# Refining a minibinder against a Dictyoglomus methyltransferase

The target was methylated-DNA--protein-cysteine methyltransferase from Dictyoglomus: MKGALRVNNGFIMVEYEKSVIKRIYWTYKCEEEKDFPGKELFIDYFLGKKVDFGDLIIDLKRVPSIFKKIYEFTREIPYGKVISYKGIAEFLGNSKLQRVVGNAMKSNPFLIVVPCHRVVRSNGSIGNFSLGSEFKKYLLNLEGVKIENEKISCLRYWWH

The starting design was a 64-residue minibinder: MTLEEFLAKMEAAIRAVEENGEPYIYFFERLPGEDGEEDEYVFMLFTEEGEEDDPPAVELRVKQ

Predicted complex (target, then binder):
């Protein structure tokens, strides 16, 4: 089943079976709005409200097991906070994982619910994003995180 | 590519980093397909060079 929510000039698309989300992605293609699990949470999020997506069920069976661990941890990053790729690797107990973390963020099949936009480089630069740096800045700004010269502007935004 | 070619490339990539003495980590995993789809074999090898969000040094995928 596929649902859609219009946001600005595009759509959040949700693929699901019953209450289990299979994929969340963005498209600029014109779509018809349709209901999906958690649609009201997404509406509130894009209105700039603090939202907890923790009760939504995502299907992690088709990702590498190391990515599953990374996504489960990434879901714990608080709204309006950021952490570095290196920081996630250190919390997972293996500094060799920092580029694995970066690749997992690039491959994220659950836009917003796995908040890969909250993961940045340790030097404070926002880093890459699958939908481009402007989209990443849009999501961070929506959460109240200010970006100056492509960098996180203040230490208060850092979760660790 | 065939699974045989995949395995050969995977072994060659591991051998190259071991001969080089470069620190590395790799993952090799079969991801089960859904609803009549083929399984996917994935190999990813990472070194410590580059930016935190750079792609893997080697990535191979094949459906079987």
């Amino acid at each position: 089943m596929k649902g859609a929510l219009r946001v600005n000039n595009g759509f959040i698309m949700v693929e699901y079976e019953k209450s289990v989300i299979k994929r969340i992605y963005w498209t600029y293609k014109c779509e018809e709005e349709k209901d999906f699990p958690g649609k009201e949470l997404f509406i509130d999020y894009f209105l700039g409200k603090k939202v907890d997506f923790g009760d939504l069920i995502i299907d992690l069976k088709r990702v590498p097991s190391i990515f599953k661990k990374i996504y489960e941890f990434t879901r714990e990053i608080p709204y309006g906070k950021v952490i570095s790729y290196k920081g996630i690797a250190e919390f997972l107990g293996n500094s060799k994982l920092q580029r694995v973390v970066g690749n997992a963020m690039k491959s994220n099949p659950f836009l917003i619910v796995v908040p890969c936009h909250r993961v940045v480089r340790s030097n404070g630069s926002i880093g890459n994003f699958s939908l481009g740096s402007e989209f990443k800045k849009y999501l961070l700004n929506l959460e109240g995180v200010k970006i100056e010269n492509e960098k996180i502007s203040c230490l208060r935004y850092w979760w660790h | 590519m065939t699974l045989e070619e995949f395995l050969a490339k995977m072994e060659a990539a591991i051998r190259a980093v071991e001969e080089n003495g470069e620190p590395y980590i790799y993952f090799f995993e079969r991801l089960p397909g859904e609803d009549g789809e083929e399984d996917e074999y994935v190999f990813m090898l990472f070194t410590e060079e580059g930016e935190e969000d750079d792609p893997p040094a080697v990535e191979l995928r094949v459906k079987q």

The site centered on two helical stretches of the target. P64, I66, F67 and V100 offered a nonpolar surface, bordered by polar S65 and N103 and by positively charged R62, K96 and R99. Target Y85, R121 and N128 formed a further patch.

The binder covered the nonpolar surface with F27, M44 and F46 from its first two strands, while its E29 hydrogen-bonded to target S65. Its acidic loops reached outward, E34 and E37 to target R62, and E51, E52 and D53 to the patch around target R121.

All structures and binding changes described here came from a computational model, and none was measured. Each variant was built on the best design so far.

## M44R+F46Y

Predicted affinity fell sharply with M44R+F46Y. In the starting design, binder M44 lay against target P64 and F67, and binder F46 against target R99, V100 and N103. The variant could not be placed reliably on the target. Burying arginine's charge on a nonpolar surface is a plausible cause, though the two changes were not separated.

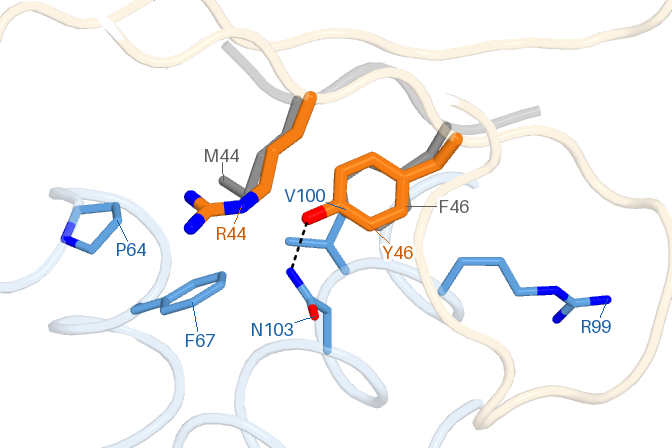
M44R+F46Y, with old side chains in gray, new ones in orange, and target P64, F67, R99, V100 and N103 in blue. The close-ups each come from a single predicted structure, whose polar contacts are dashed; the text follows the consensus of the predictions, so the two can differ.

## F27Y

F27Y came out behind in the prediction. On the first strand, tyrosine kept phenylalanine's contacts with target I66 and V100 and added L97. All three are hydrophobic, so the new hydroxyl may have given up water without finding a hydrogen-bond partner.

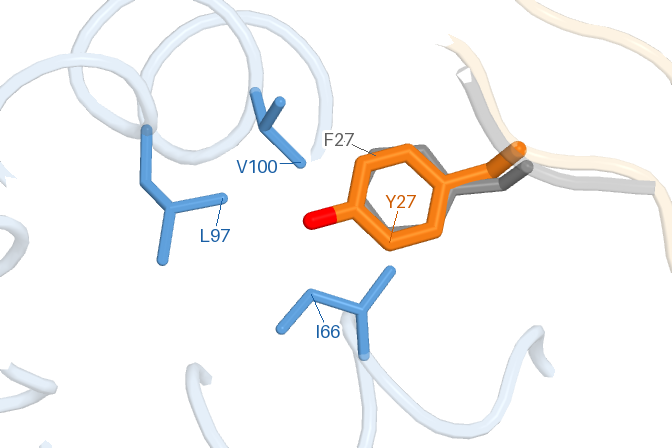
F27Y beside target I66, L97 and V100.

## D54L

D54L was predicted to be neutral and was not kept. The loop aspartate had only grazed target R99, whereas leucine rested against it. Binder T47 also gained a hydrogen bond to that arginine, and binder E51 a salt bridge to target R121, but the extra contacts brought no net advantage.

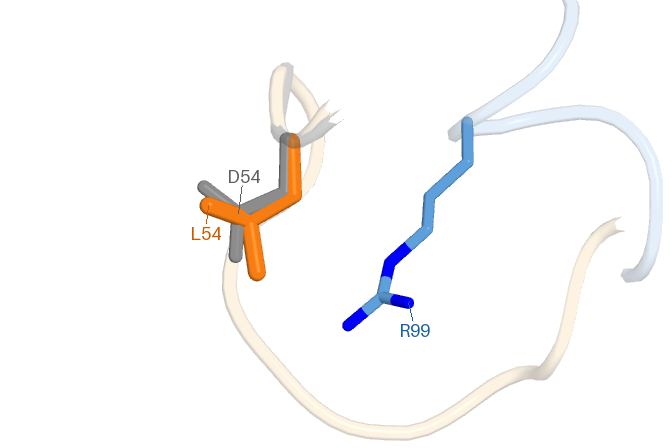
D54L next to target R99.

## E29H+D53M

The E29H+D53M variant was expected to be a weaker binder. Histidine kept a hydrogen bond to the side chain of target S65 but lost the one to its backbone. Methionine touched target Y85 and G102, giving up aspartate's salt bridge to R121 and hydrogen bonds to N128. Neighboring binder E52 traded its hydrogen bonds for a salt bridge to target R121. Lost polar contacts at either position could explain the result.

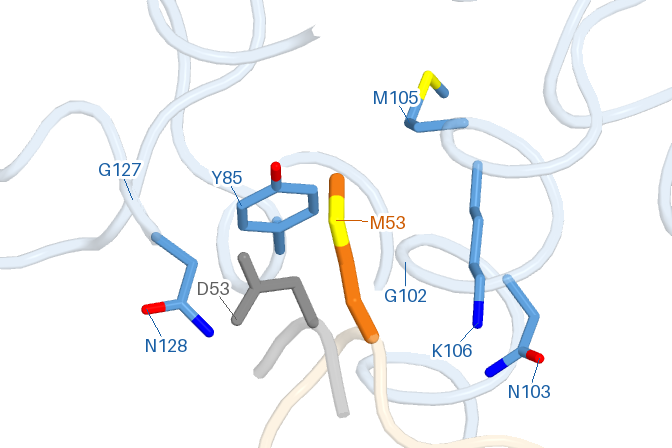
D53M among target Y85, G102, N103, M105, K106, G127 and N128.

## P56A

With P56A, predicted affinity rose, making this the best design so far. The loop proline had sat against target N103, which alanine only brushed, while binder D53 gained packing against target R121. Removing proline's backbone constraint may have let the loop settle more comfortably.

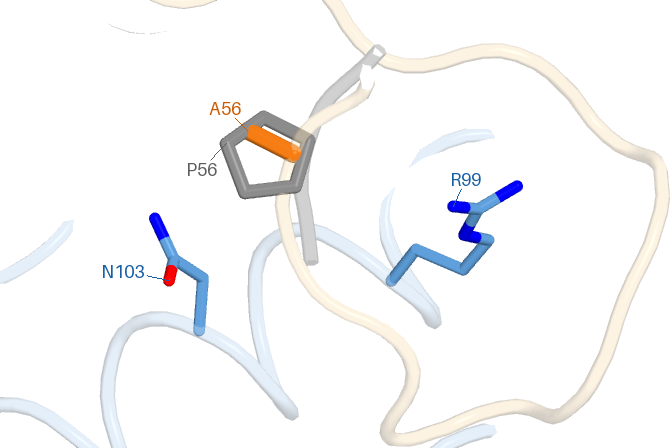
P56A near target R99 and N103.

## F46Y+E59F

F46Y+E59F was computed to be unfavorable. Binder Y46 retained the contacts with target R99, V100 and N103 and added a hydrogen bond to N103. On the third strand, binder F59 pressed against the same asparagine, which glutamate had hardly reached. These added contacts do not explain the decline.

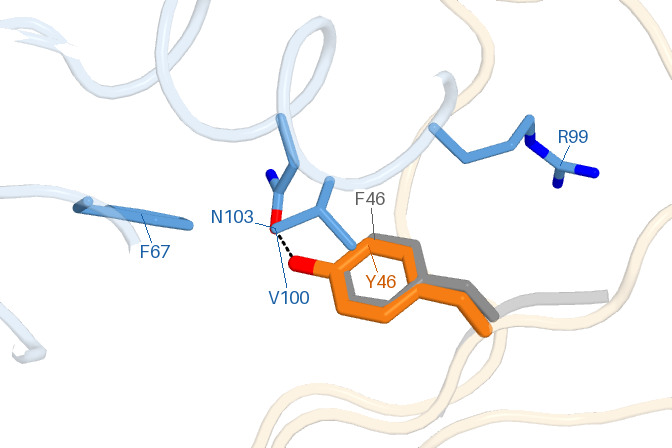
F46Y with target F67, R99, V100 and N103.

## I25F+E49D

I25F+E49D left predicted affinity about where it was, and neither change was adopted. Binder I25 had skimmed target N94, K96, L97 and V100, and the larger ring made firmer contact with the last two. However, binder F27 shifted off target V100 toward P64 and F67, suggesting that packing was mostly redistributed. Binder residue 49 kept its backbone hydrogen bond to target R99.

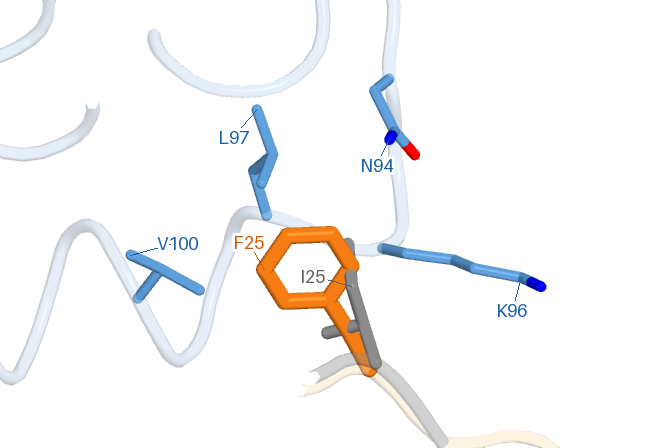
I25F alongside target N94, K96, L97 and V100.

## M10A+F46Y

M10A+F46Y was predicted to be deleterious. Position 10, in the binder's helix, had no lasting target contact before or after. Binder Y46 again kept its packing and added a hydrogen bond to target N103. Its recurrence in unfavorable variants suggests that the bond did not repay the cost of burying a hydroxyl, but F46Y was not isolated, and M10A could have loosened the binder's fold.

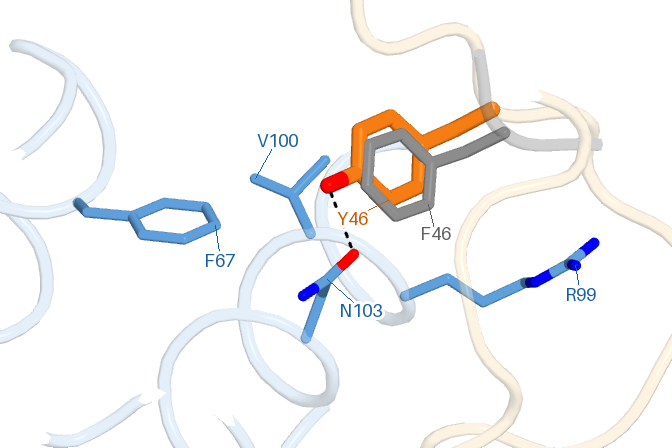
F46Y facing target F67, R99, V100 and N103.

## E48L

E48L came out level in the prediction and was set aside. The loop glutamate had made glancing contact with target K96 and R99. Leucine leaned on K96, plausibly along its hydrocarbon stem, while binder E29 lost its packing against target S65.

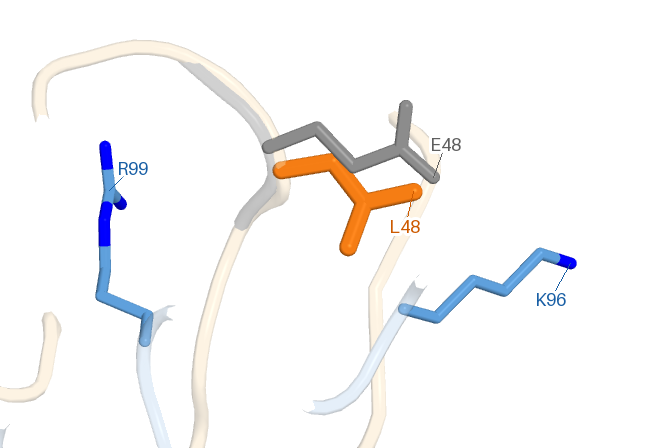
E48L beside target K96 and R99.

## E29M+E48M+E49Q+D53W

E29M+E48M+E49Q+D53W came out far behind in the prediction. No dependable bound arrangement emerged. The changes stripped four negative charges from a binder facing a basic site, including the side chains that bonded to target S65, R121 and N128. Those losses or tryptophan's bulk could have been responsible.

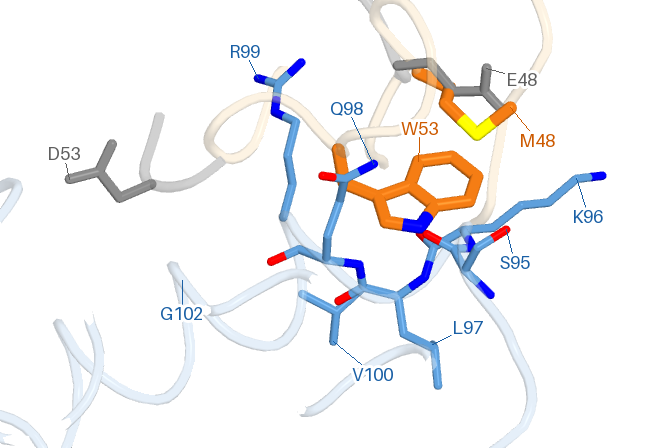
E48M and D53W, with the variant superimposed on the earlier design's pose, near target S95, K96, L97, Q98, R99, V100 and G102.

## M44W

Predicted affinity fell with M44W. Tryptophan met the same target residues as methionine, P64 and F67, but binder L31 lost contact with target V63. A large, rigid ring may fit this surface less well than a flexible chain, nudging nearby parts of the binder away.

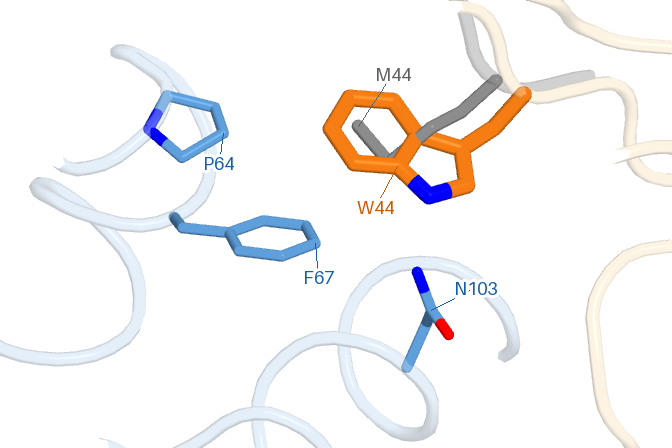
M44W with target P64, F67 and N103.

## E29K+F46D+E51D+D54S

E29K+F46D+E51D+D54S was computed to be strongly unfavorable. Its position on the target was too uncertain to assign contacts. F46D put a charge where a ring had covered target V100, and E29K reversed the charge that had faced target S65. Both look costly, although the loop changes near target R121 and R99 may also have contributed.

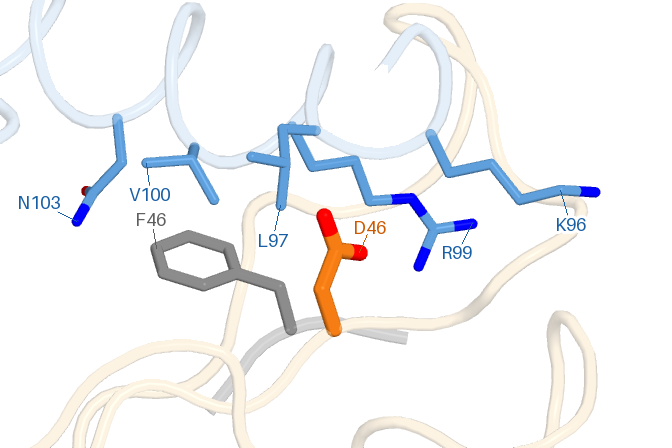
F46D amid target K96, L97, R99, V100 and N103.

## E49D+A57V+V58A+E59F

E49D+A57V+V58A+E59F came out ahead in the prediction, and all four changes joined P56A in the best design so far. Binder D49 kept the backbone hydrogen bond to target R99 and added a salt bridge. On the binder's third strand, V57 now grazed target R99, residue 58 stayed out of contact, and F59 reached target F67, where glutamate had only brushed N103.

The charge pair and the aromatic contact both suit this site. Neither had appeared when E49D and E59F were tried in other combinations, so they may have depended on the accompanying changes.

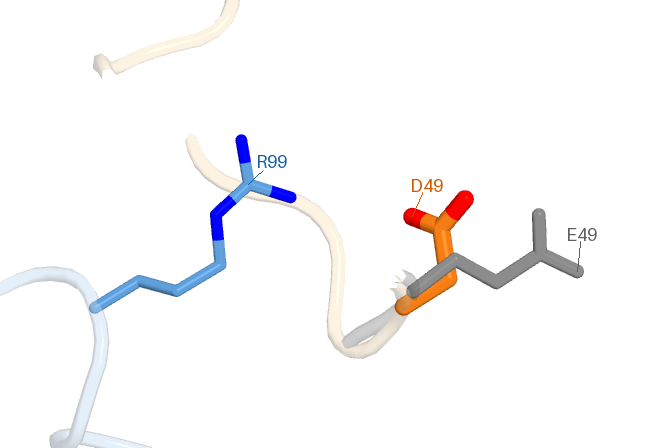
E49D next to target R99.

## E48L+E52Y

E48L+E52Y was predicted to be beneficial, and both changes were carried forward. Binder Y52 packed against target Y85, Q98 and R121, as glutamate had, but exchanged hydrogen bonds to target K86 and S122 for one to the backbone of N128. Binder L48 gave up a salt bridge with target K96 and kept only faint contact, and binder D49 lost its bonds to target R99.

An aromatic ring is a reasonable partner for tyrosine and arginine, and the earlier neutral result for E48L points toward E52Y. That test used a different background, however, so the attribution is tentative.

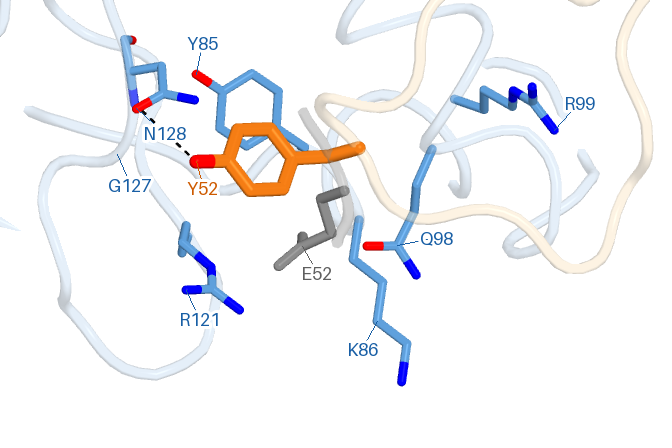
E52Y among target Y85, K86, Q98, R99, R121, G127 and N128.

## I25V+M44Q+Y52E+A56P

The I25V+M44Q+Y52E+A56P variant was expected to be a much weaker binder. Valine still touched target L97, while glutamine kept target F67, lost P64 and hydrogen-bonded to N103. The other two changes restored starting residues. Binder E52 regained its bonds to target K86 and S122, but P56, which has no backbone NH, lost the backbone hydrogen bond that alanine by then made to target N103. Binder D54 and P55 lost backbone bonds too, so a disturbed loop may account for part of the drop.

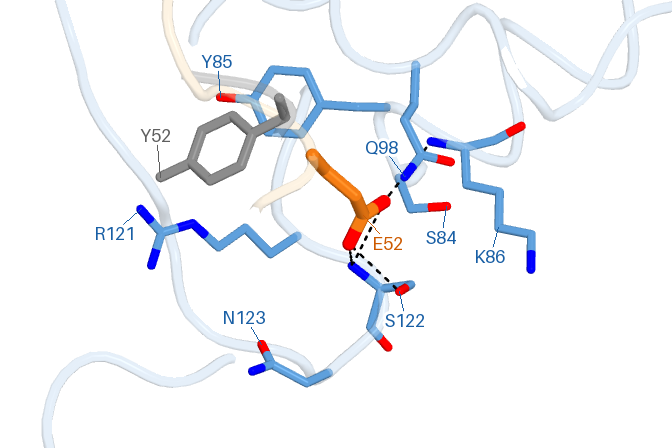
Y52E with target S84, Y85, K86, Q98, R121, S122 and N123.

## P55Y+A56H

P55Y+A56H made predicted affinity fall steeply. Binder P55 and A56 had used their backbones to hydrogen-bond with target R99 and N103, respectively. Tyrosine instead lay against R99, and histidine bonded to N103 through its side chain. The larger residues may have kept the loop's backbone from approaching the target helix.

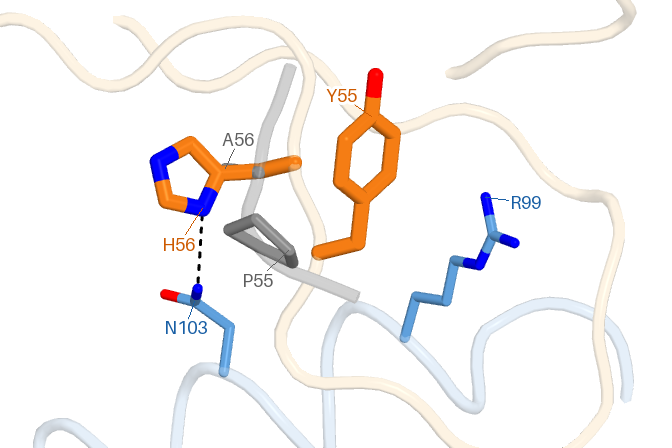
P55Y+A56H beside target R99 and N103.

## F46N

F46N alone was predicted to be highly deleterious. Asparagine hydrogen-bonded to target R99 and N103 but lost the ring's packing against V100 and N103. Binder M44 shifted from target P64 to V100, and binder A56 lost its backbone bond to target N103. New polar bonds apparently could not replace the ring's nonpolar coverage.

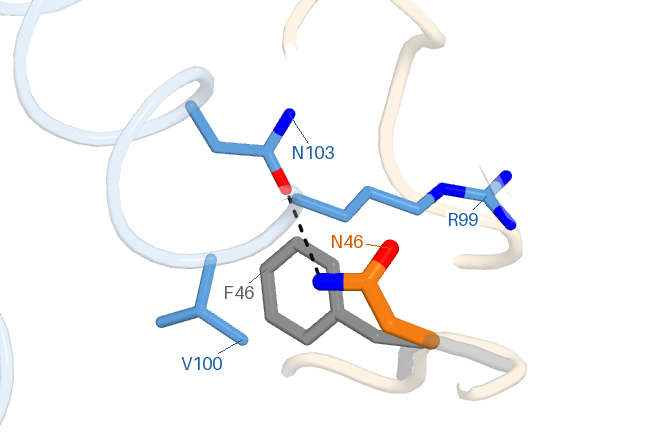
F46N facing target R99, V100 and N103.

## The final design

The best design overall carried E48L+E49D+E52Y+P56A+A57V+V58A+E59F. It came out far ahead of the start in the prediction, with a confidently modelled interface.

Its sequence was: MTLEEFLAKMEAAIRAVEENGEPYIYFFERLPGEDGEEDEYVFMLFTLDGEYDDPAVAFLRVKQ

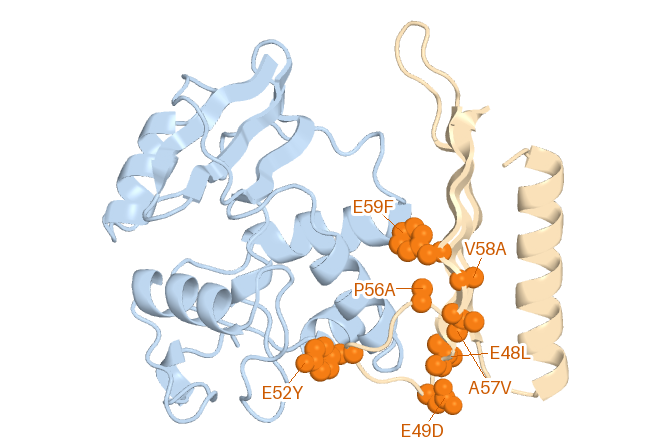
The final complex, with the target in pale blue, the binder in pale orange, and side chains that differ from the start as orange spheres.

## What this target wants from a binder

The predictions favored a nonpolar center: binder F27 against target I66 and V100, flexible M44 against target P64 and F67, and F46 across target R99, V100 and N103. Binder F59 extended this surface to target F67, though it was kept only as part of a group.

Around that center, they favored designs retaining binder E29 and D53 as hydrogen-bond partners for target S65 and N128, with an aromatic residue at 52 beside target Y85 and R121. At 56 they preferred a small alanine, whose backbone could bond to target N103. Binder E34 and E37 paired with target K22 and R62, but were never varied.

The predictions argued against a hydroxyl at 27, tryptophan at 44 and a small polar residue at 46. Combined changes also cast doubt on tyrosine at 46, polar residues at 44, bulk at 55 and 56, and removing several acidic side chains at once. At the center of this site, an added hydrogen bond was a poor predicted trade for well-fitted hydrophobic packing.